The target is an RNA-binding protein from Euryarchaeota.

Target sequence: MAGLPVHSVNWTVLASGVAHIERISAALAWLGGAPEQVTVEKTRSFHRSPMHIVSVRLDKRGAARAGVIRLGEDLLSELRVELAARIDEDNVLHVRLDLSSLVSGRIASSVSSAADDVVKGRIKLEVYPGSTPVEVADSLLASAAVDARDQGMPPAPE

Starting minibinder sequence: SIQEALDEIFGKINDIYLITIWRLDNLTLEMRLKGAPKESVEAVKNLLKSLEEAHKKFEEIADKLQ

This is the structural model for those sequences.
């Protein structure tokens, strides 16, 4: 199917220490629906406990479209509020989720200060000449919310 | 040793860069969503860009000291 105008989806967490890497990886695997696309990158340690960057990247359009629908009707509808503020000049729609909630199998938005544990989402939009990113994103989110409701998304926590 | 001291200091500096960049990026979105003036958001984005550039230079120096 022609599908939603989404090029790619990327979710990223900066984790201090190693204690929760397995749980964060499982949460991103669930969120993205592509457990084989979860990566853990150690930052430079300088002989200290390293920070880790845990990511899931959905680079194929089919996976990216499915990844948007997986977010569920509630979050997708919420993102439509103040939508212009969430889209940057590179046509990336920025999403922030609460990490504690995600690890517990819930998708909840978080726009709190930089002190909180945050899951960063980047949804790269496909914007044709003659359309604005906001128009594309609004239509995309509305369509995805309908699909999410019809499919019973987000899926049950594992 | 001198190498141990360098590793300890550089490790702390690297963590500060990573956490600060992460948090400033989060702040830029929060500011936009709360309706902060465009000039204020742009100032924070410019600071973020400067820190990213500085972090890259820090990494280059660290590579040469291995």
């Amino acid at each position: 199917m022609a599908g939603l105008p989404v090029h790619s989806v990327n979710w990223t967490v900066l984790a201090s220490g190693v204690a929760h890497i397995e749980r964060i990886s499982a949460a991103l695997a669930w969120l993205g629906g592509a457990p084989e696309q979860v990566t853990v990158e150690k930052t430079r340690s300088f002989h200290r406990s390293p920070m880790h960057i845990v990511s899931v990247r959905l680079d194929k359009r089919g996976a990216a479209r499915a990844g948007v629908i997986r977010l569920g009707e509630d979050l997708l509808s919420e993102l439509r509020v103040e939508l212009a503020a969430r889209i940057d000049e590179d046509n990336v729609l920025h999403v922030r989720l609460d990490l504690s909630s995600l690890v517990s199998g819930r998708i909840a938005s978080s726009v709190s200060s930089a002190a909180d544990d945050v899951v960063k989402g980047r949804i790269k939009l496909e914007v044709y000449p003659g359309s604005t990113p906001v128009e594309v994103a609004d239509s995309l989110l509305a369509s995805a919310a309908v699909d999410a409701r019809d499919q019973g998304m987000p899926p049950a926590p594992e | 040793s001198i190498q141990e001291a360098l590793d300890e200091i550089f490790g702390k500096i690297n963590d500060i860069y990573l956490i600060t960049i992460w948090r400033l990026d989060n702040l830029t979105l929060e500011m936009r969503l709360k309706g902060a003036p465009k000039e204020s958001v742009e100032a924070v984005k410019n600071l973020l860009k400067s820190l990213e550039e500085a972090h890259k230079k820090f990494e280059e120096i660290a590579d040469k000291l291995q």

All structures and binding effects described here come from computer prediction, not from experiment.

Step 1. What happens with the binder mutation Arg23→Val, given that the arginine only grazes target Ala114 and Ala115?

Result: The mutation is predicted to be tolerated, and the starting design remains the baseline. Valine brushes target Ser113 instead. The long, charged side chain probably contributes little here.

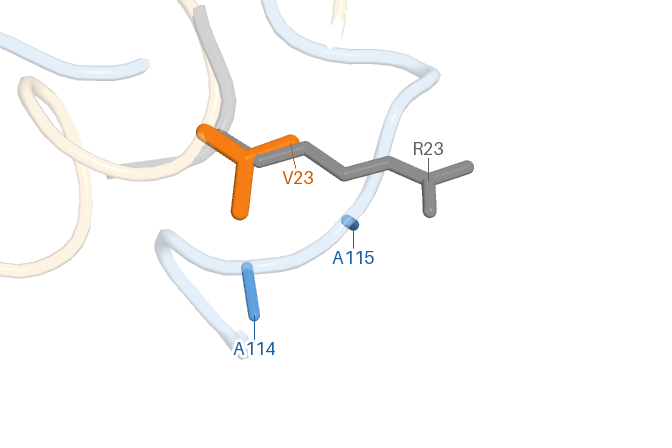
Arg23→Val near target Ala114 and Ala115, with the old side chain gray, the new one orange and target residues blue. Here and below, any dashes link polar atoms that lie close in one sampled model; some don't hold up in repeat predictions, and the text doesn't count them.

Step 2. How does Asp7→Ser/Leu29→Tyr/Glu30→Phe/Leu33→Glu fare? In the target, Asp7 touches Phe46 and His47; Leu29, His94 and Arg96; Glu30, Ser112 and Ser113; and Leu33, Ala85, Arg86 and Val111.

Result: The set is predicted to diminish binding. Both new rings pack against target Arg96, and Glu33 pairs with target Arg86. However, binder Asp15 loses its salt bridge to target Arg48, and binder Trp22 its backbone hydrogen bond to target Lys120. The added bulk may shift the helix.

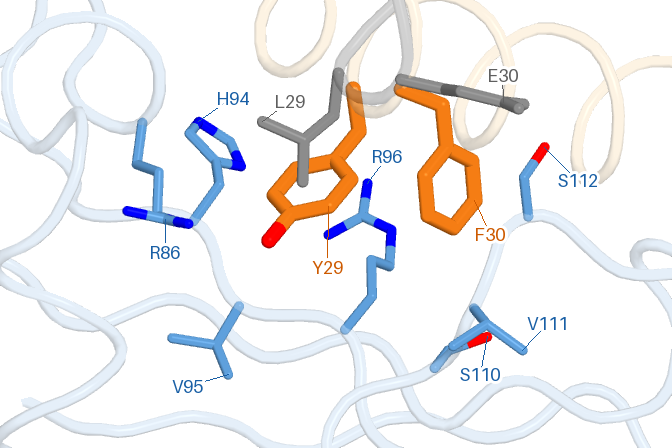
Glu30→Phe and Leu29→Tyr beside target His94, Arg96 and Ser112.

Step 3. What does Leu29→Val do alone, where leucine rests on target His94 and Arg96?

Result: Predicted binding is essentially unchanged, so the baseline stays. Valine reaches both partners, suggesting that a smaller aliphatic group suffices. Binder Trp22 again loses its hydrogen bond, so that loss alone is unlikely to explain step 2.

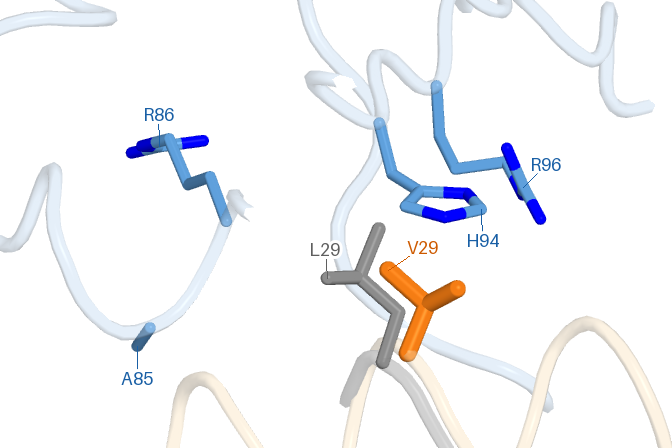
Leu29→Val beside target His94 and Arg96.

Step 4. And what of Leu29→Ile, against the same target His94 and Arg96?

Result: This too is predicted to be tolerated, without displacing the baseline. Isoleucine keeps only the His94 contact. The site seems indifferent to how an aliphatic side chain branches.

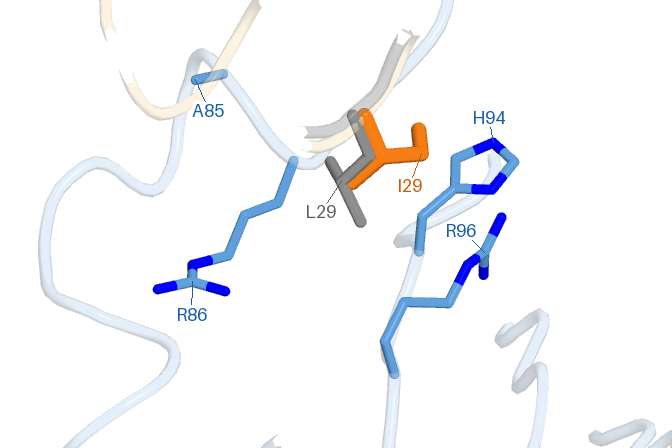
Leu29→Ile beside target His94 and Arg96.

Step 5. Glu30 packs against target Ser112 and hydrogen-bonds to the backbone of target Ser113. What follows from Glu30→Asp?

Result: The predicted effect is neutral, and the baseline holds. The shorter aspartate merely skims target Val111 and Ser113, so glutamate's contacts appear dispensable.

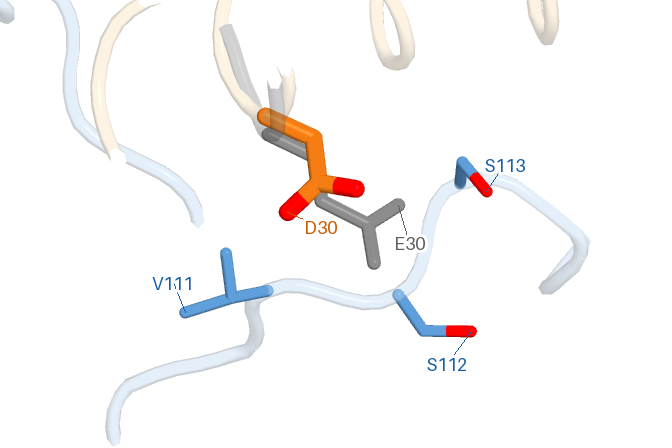
Glu30→Asp near target Val111, Ser112 and Ser113.

Step 6. What about Gly11→Ala/Arg23→Asp/Leu29→Tyr/Arg32→Pro? Gly11 and Arg23 scarcely reach the target, Leu29 lies on its His94 and Arg96, and Arg32 hydrogen-bonds to its backbone at Ala85 and Ile87.

Result: The combination is predicted to be damaging. Ala11 packs on target Phe46 and Arg48, and Tyr29 hydrogen-bonds to target Arg86, but Arg32's bonds are gone. Proline cannot replace them and tends to distort helices, making it a plausible culprit.

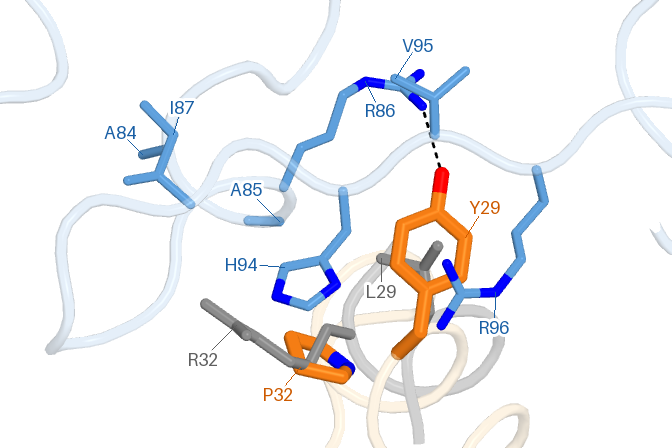
Leu29→Tyr and Arg32→Pro near target Ala85, Arg86, Ile87 and His94.

Step 7. How does Lys12→Gln/Arg23→Val/Leu27→Ile/Glu59→Asp compare? Lys12 brushes target Arg48, Arg23 target Ala114 and Ala115, and Glu59 target Arg44, while Leu27 has no lasting contact.

Result: These mutations are predicted to boost binding and form the new baseline. Asp59 makes a salt bridge with target Arg44, Val23 packs on target Ala115, and binder Asn26 gains a hydrogen bond to the backbone of target Ser113. Gln12 and Ile27 make no lasting contact. Since Val23 alone was neutral, the gain probably needs the other mutations, perhaps the new charge pair.

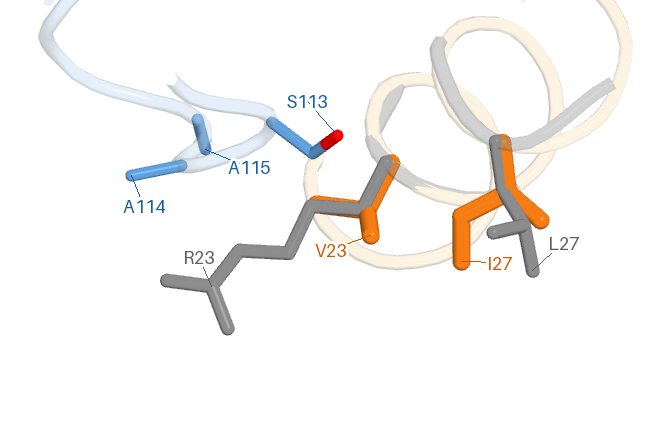
Arg23→Val and Leu27→Ile near target Ser113, Ala114 and Ala115.

Step 8. What comes of Asp7→Ala/Val23→Lys/Asp25→Phe/Asn26→Gln? Asp7 grazes target Phe46 and Val23 touches target Ala115. Asp25 forms salt bridges with target Arg96 and Lys120, while Asn26 hydrogen-bonds to both and to target Ser113.

Result: Together they are predicted to diminish binding. Lys23 pairs with target Asp116, but Phe25 and Gln26 offer only packing. Losing the polar network around the target's positive charges is the likely cost.

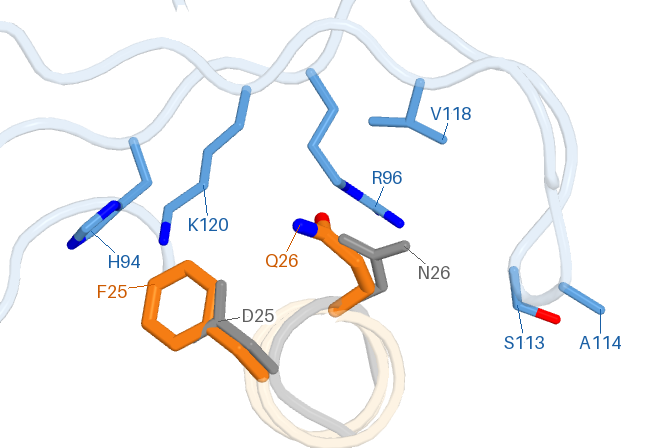
Asn26→Gln and Asp25→Phe beside target Arg96, Ser113 and Lys120.

Step 9. Where does Glu4→Leu/Leu18→Asn/Val23→Leu/Asn26→Tyr lead? Glu4 is off the interface. On the target, Leu18 covers Leu14 and Thr43, Val23 meets Ala115, and Asn26 bonds to Arg96, Ser113 and Lys120.

Result: This variant is predicted to be severely damaging. Asn18 retains only target Leu14. Tyr26 reaches target Val118 and the backbone of Ser112 but drops asparagine's hydrogen bonds. That loss, and a polar group on a greasy patch, may both count.

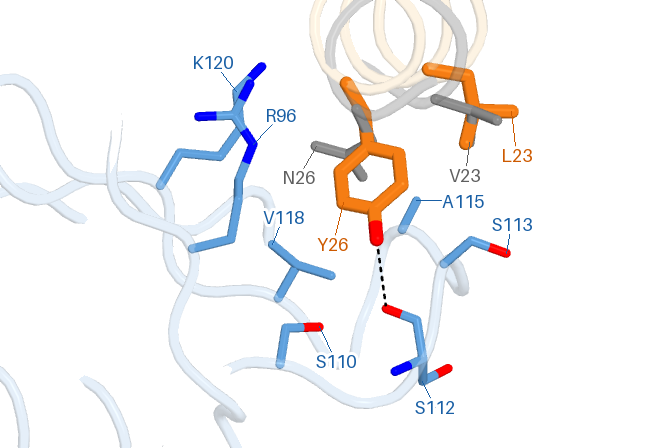
Asn26→Tyr and Val23→Leu near target Arg96, Ser113, Ala115 and Val118.

Step 10. Phe10 has no persistent target contact in the baseline. Does Phe10→Ile matter?

Result: This single mutation is predicted to be advantageous and joins the baseline. Isoleucine packs against target Arg44, probably because it fits along that side chain's hydrocarbon stem better than the rigid ring does.

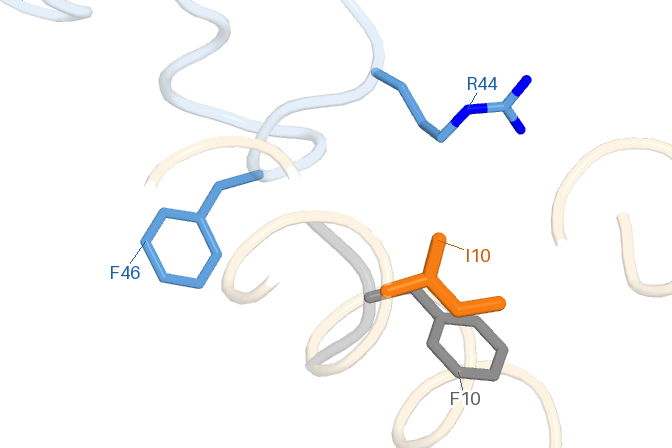
Phe10→Ile near target Arg44 and Phe46.

Step 11. What is the effect of Gln12→Ser/Asn26→Asp/Leu29→Glu/Phe58→Arg? Gln12 makes no stable contact, Asn26 bonds to target Arg96, Ser113 and Lys120, Leu29 leans on Arg96, and Phe58 skims target Arg44.

Result: The set is predicted to diminish binding sharply. No reliable bound arrangement emerges, so contacts cannot explain why. Replacing hydrophobic residues with charges may disturb the interface or the binder's own fold.

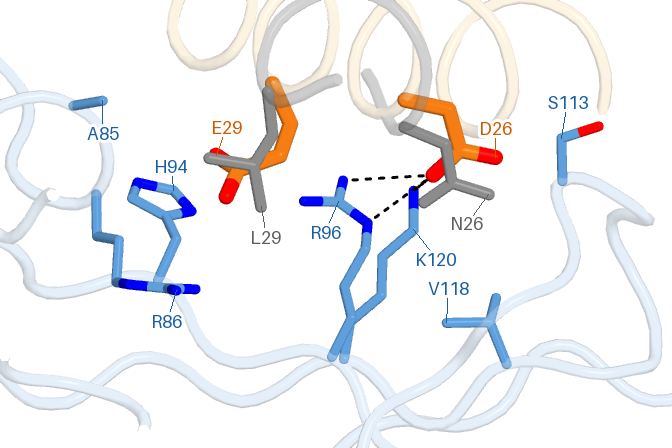
Asn26→Asp and Leu29→Glu near target His94, Arg96 and Lys120.

Step 12. How about Gly11→Trp/Asp15→Trp/Val23→His/Leu33→Val? In the target, Gly11 lies near Arg44 and Ser45, Asp15 touches Met51, Val23 touches Ala115, and Leu33 spans Ala85 and Arg86.

Result: These changes are predicted to be highly damaging. The tryptophans pack on target Ser45, Phe46 and Met51, and His23 bonds to target Asp116. Yet Val33 loses target Ala85, and binder Leu18 leaves target Leu14. The large rings may push the helix out of place.

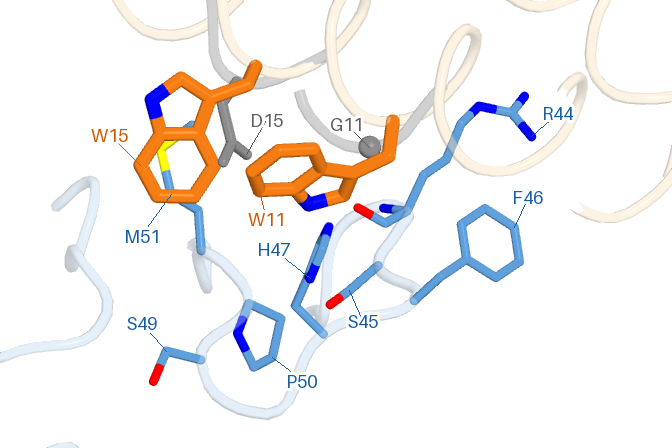
Asp15→Trp and Gly11→Trp beside target Ser45, Phe46 and Met51.

Step 13. What does Asp15→Gly/Asp25→Gln/Leu33→Met/Ala62→Leu bring? The original residues contact, in order, target Met51; Arg96 and Lys120; Ala85 and Arg86; and Arg44.

Result: The variant is predicted to diminish binding greatly. Met33 and Leu62 keep their partners, but Gly15 hardly reaches Met51, and Gln25 trades the salt bridges for a hydrogen bond to Lys120. The missing charge and a helix loosened by glycine are both plausible causes.

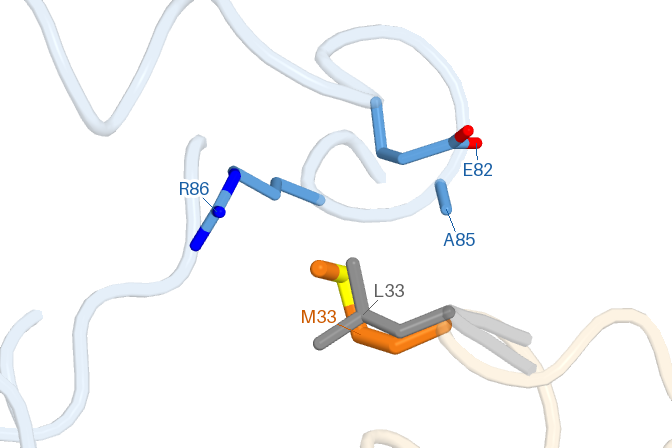
Leu33→Met beside target Glu82, Ala85 and Arg86.

Step 14. What happens with Gly11→His/Gln12→Met/Trp22→Lys/Asn26→Tyr? Gly11 and Gln12 make little or no contact. Trp22 lies across target Thr12, Val13, Leu14, Ala115 and Lys120, and Asn26 bonds to target Arg96, Ser113 and Lys120.

Result: The mutations are predicted to be very damaging, and the complex cannot be modelled with confidence. Lysine would remove a broad nonpolar surface and put positive charge near target Lys120, though its share of the harm is unknown.

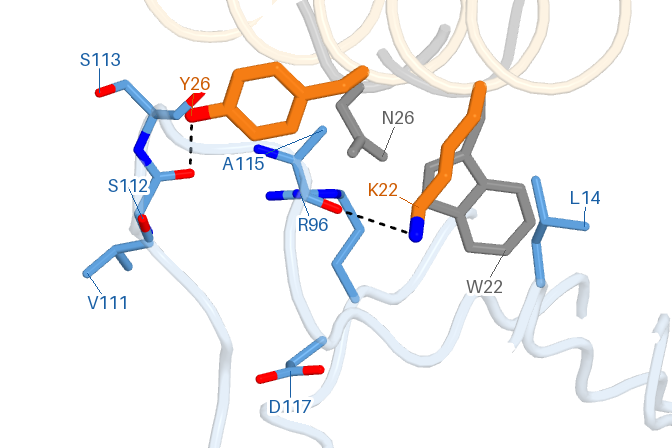
Trp22→Lys and Asn26→Tyr near target Leu14, Arg96, Ser113 and Ala115.

Step 15. How does Glu8→Arg/Ile19→Val/Asp25→Asn/Lys45→Arg do? Glu8 grazes target Phe46 and Arg48, and Ile19 packs on target Met51. Asp25 pairs with target Arg96 and Lys120, and Lys45 with target Glu89.

Result: This set is predicted to diminish binding. Val19 and Arg45 preserve their contacts, while Arg8 brushes target His47. Asn25 still hydrogen-bonds to both partners but forms no salt bridges, suggesting that aspartate's charge matters as well as its shape.

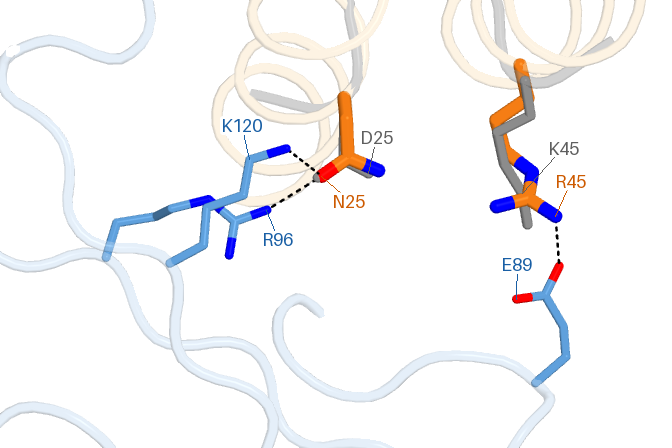
Asp25→Asn and Lys45→Arg beside target Arg96, Lys120 and Glu89.

Step 16. What follows from Trp22→Phe/Val23→Met/Glu30→Ala/Leu48→His? Trp22 covers target Thr12, Val13 and Leu14 and bonds to target Ala115 and Lys120. Val23 touches Ala115 too, Glu30 grazes target Ser113, and Leu48 is off the interface.

Result: The combination is predicted to be advantageous and becomes the baseline. Phe22 gives up the hydrogen bonds but still packs on target Thr12, Leu14 and Ala115, and Met23 spans target Ala114 and Ala115. Binder Ile19 now reaches Ala115, and binder Asn26 bonds to the Ala114 backbone. Ala30 and His48 make little or no contact. The smaller ring and longer neighbor may seat this target loop better, although neither is tested alone.

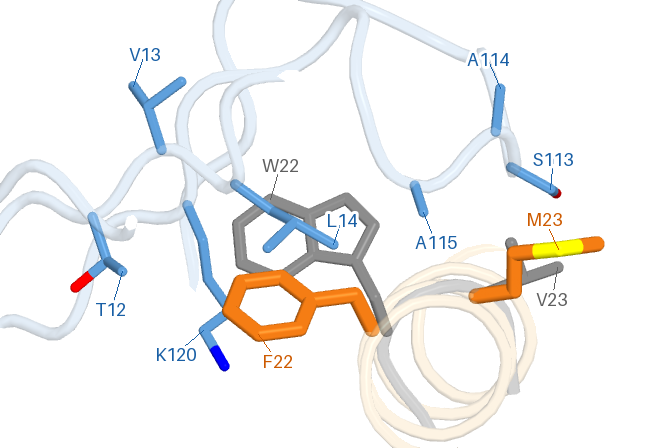
Trp22→Phe and Val23→Met beside target Thr12, Leu14, Ala114 and Ala115.

Step 17. What about Ile10→Lys/Gln12→Asp/Leu33→Phe/Phe58→Met? Ile10 packs on target Arg44 and Leu33 on target Arg86, while Gln12 and Phe58 lightly touch target Phe46 and Arg44, respectively.

Result: The variant is predicted to diminish binding drastically, with no dependable placement on the target. Repulsion between Lys10 and target Arg44 is one possible reason, and crowding by Phe33 another.

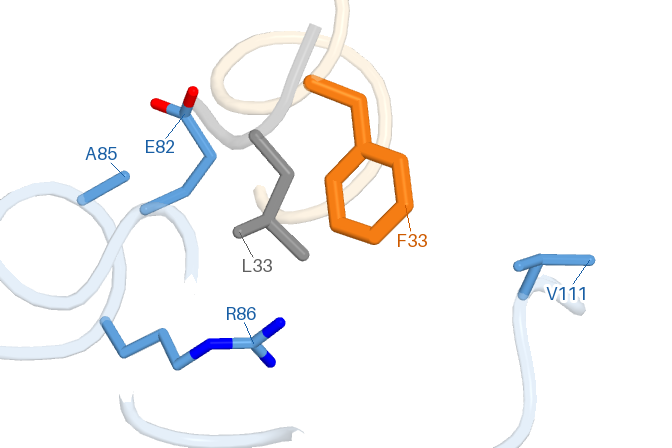
Leu33→Phe, overlaid on the baseline's pose, near target Glu82, Ala85 and Arg86.

Step 18. How does Gly11→Thr/Leu18→Tyr/Leu33→Tyr/Asp59→Tyr turn out? Gly11 skirts target Arg44, Ser45 and Phe46, and Leu18 sits among target Leu14, Thr43 and Met51. Leu33 touches target Arg86, and Asp59 pairs with target Arg44.

Result: The set is predicted to be strongly damaging, and the bound geometry is again uncertain. The tyrosines may be too large for the leucine sites, and Tyr59 cannot form a salt bridge.

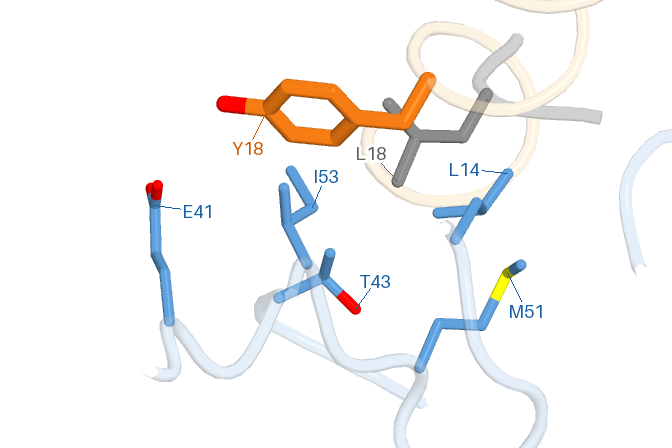
Leu18→Tyr beside target Leu14, Thr43 and Met51.

The best design is the baseline from step 16, carrying Phe10→Ile/Lys12→Gln/Trp22→Phe/Arg23→Met/Leu27→Ile/Glu30→Ala/Leu48→His/Glu59→Asp. It is predicted to bind far better than the start, with a confidently modelled interface.

Final sequence: SIQEALDEIIGQINDIYLITIFMLDNITLAMRLKGAPKESVEAVKNLHKSLEEAHKKFDEIADKLQ

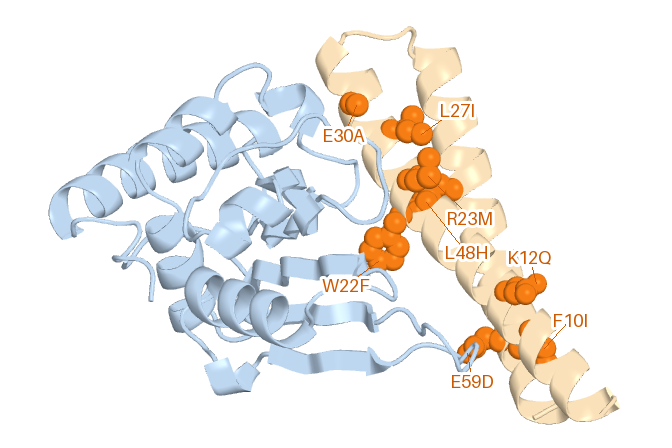
The final complex, with the target pale blue, the binder pale orange and side chains that differ from the start as orange spheres.

So what does this target want? The predictions favor a helix that lays nonpolar Leu18, Ile19, Phe22 and Met23 across target Leu14, Met51 and Ala115. Beside them, they favor acidic Asp25 against target Arg96 and Lys120, and compact Asn26 bonding to Arg96 and the nearby loop. Further along, binder position 29 accepts leucine, valine or isoleucine, Arg32 grips the target backbone at Ala84, Ala85 and Ile87, and Leu33 rests on target Arg86. Target Arg44 suits aliphatic packing from binder Ile10 and negative charge from binder Asp59 and Asp63, while binder Lys45 pairs with target Glu89.

The predictions disfavor neutralizing binder Asp25, replacing Leu18, Asn26 or Leu33, enlarging Gly11, and placing proline at 32 or lysine at 10 or 22. Because these mutations all came in groups, each warning is an inference. New contacts alone are a poor guide, since several variants that add them are predicted to bind worse.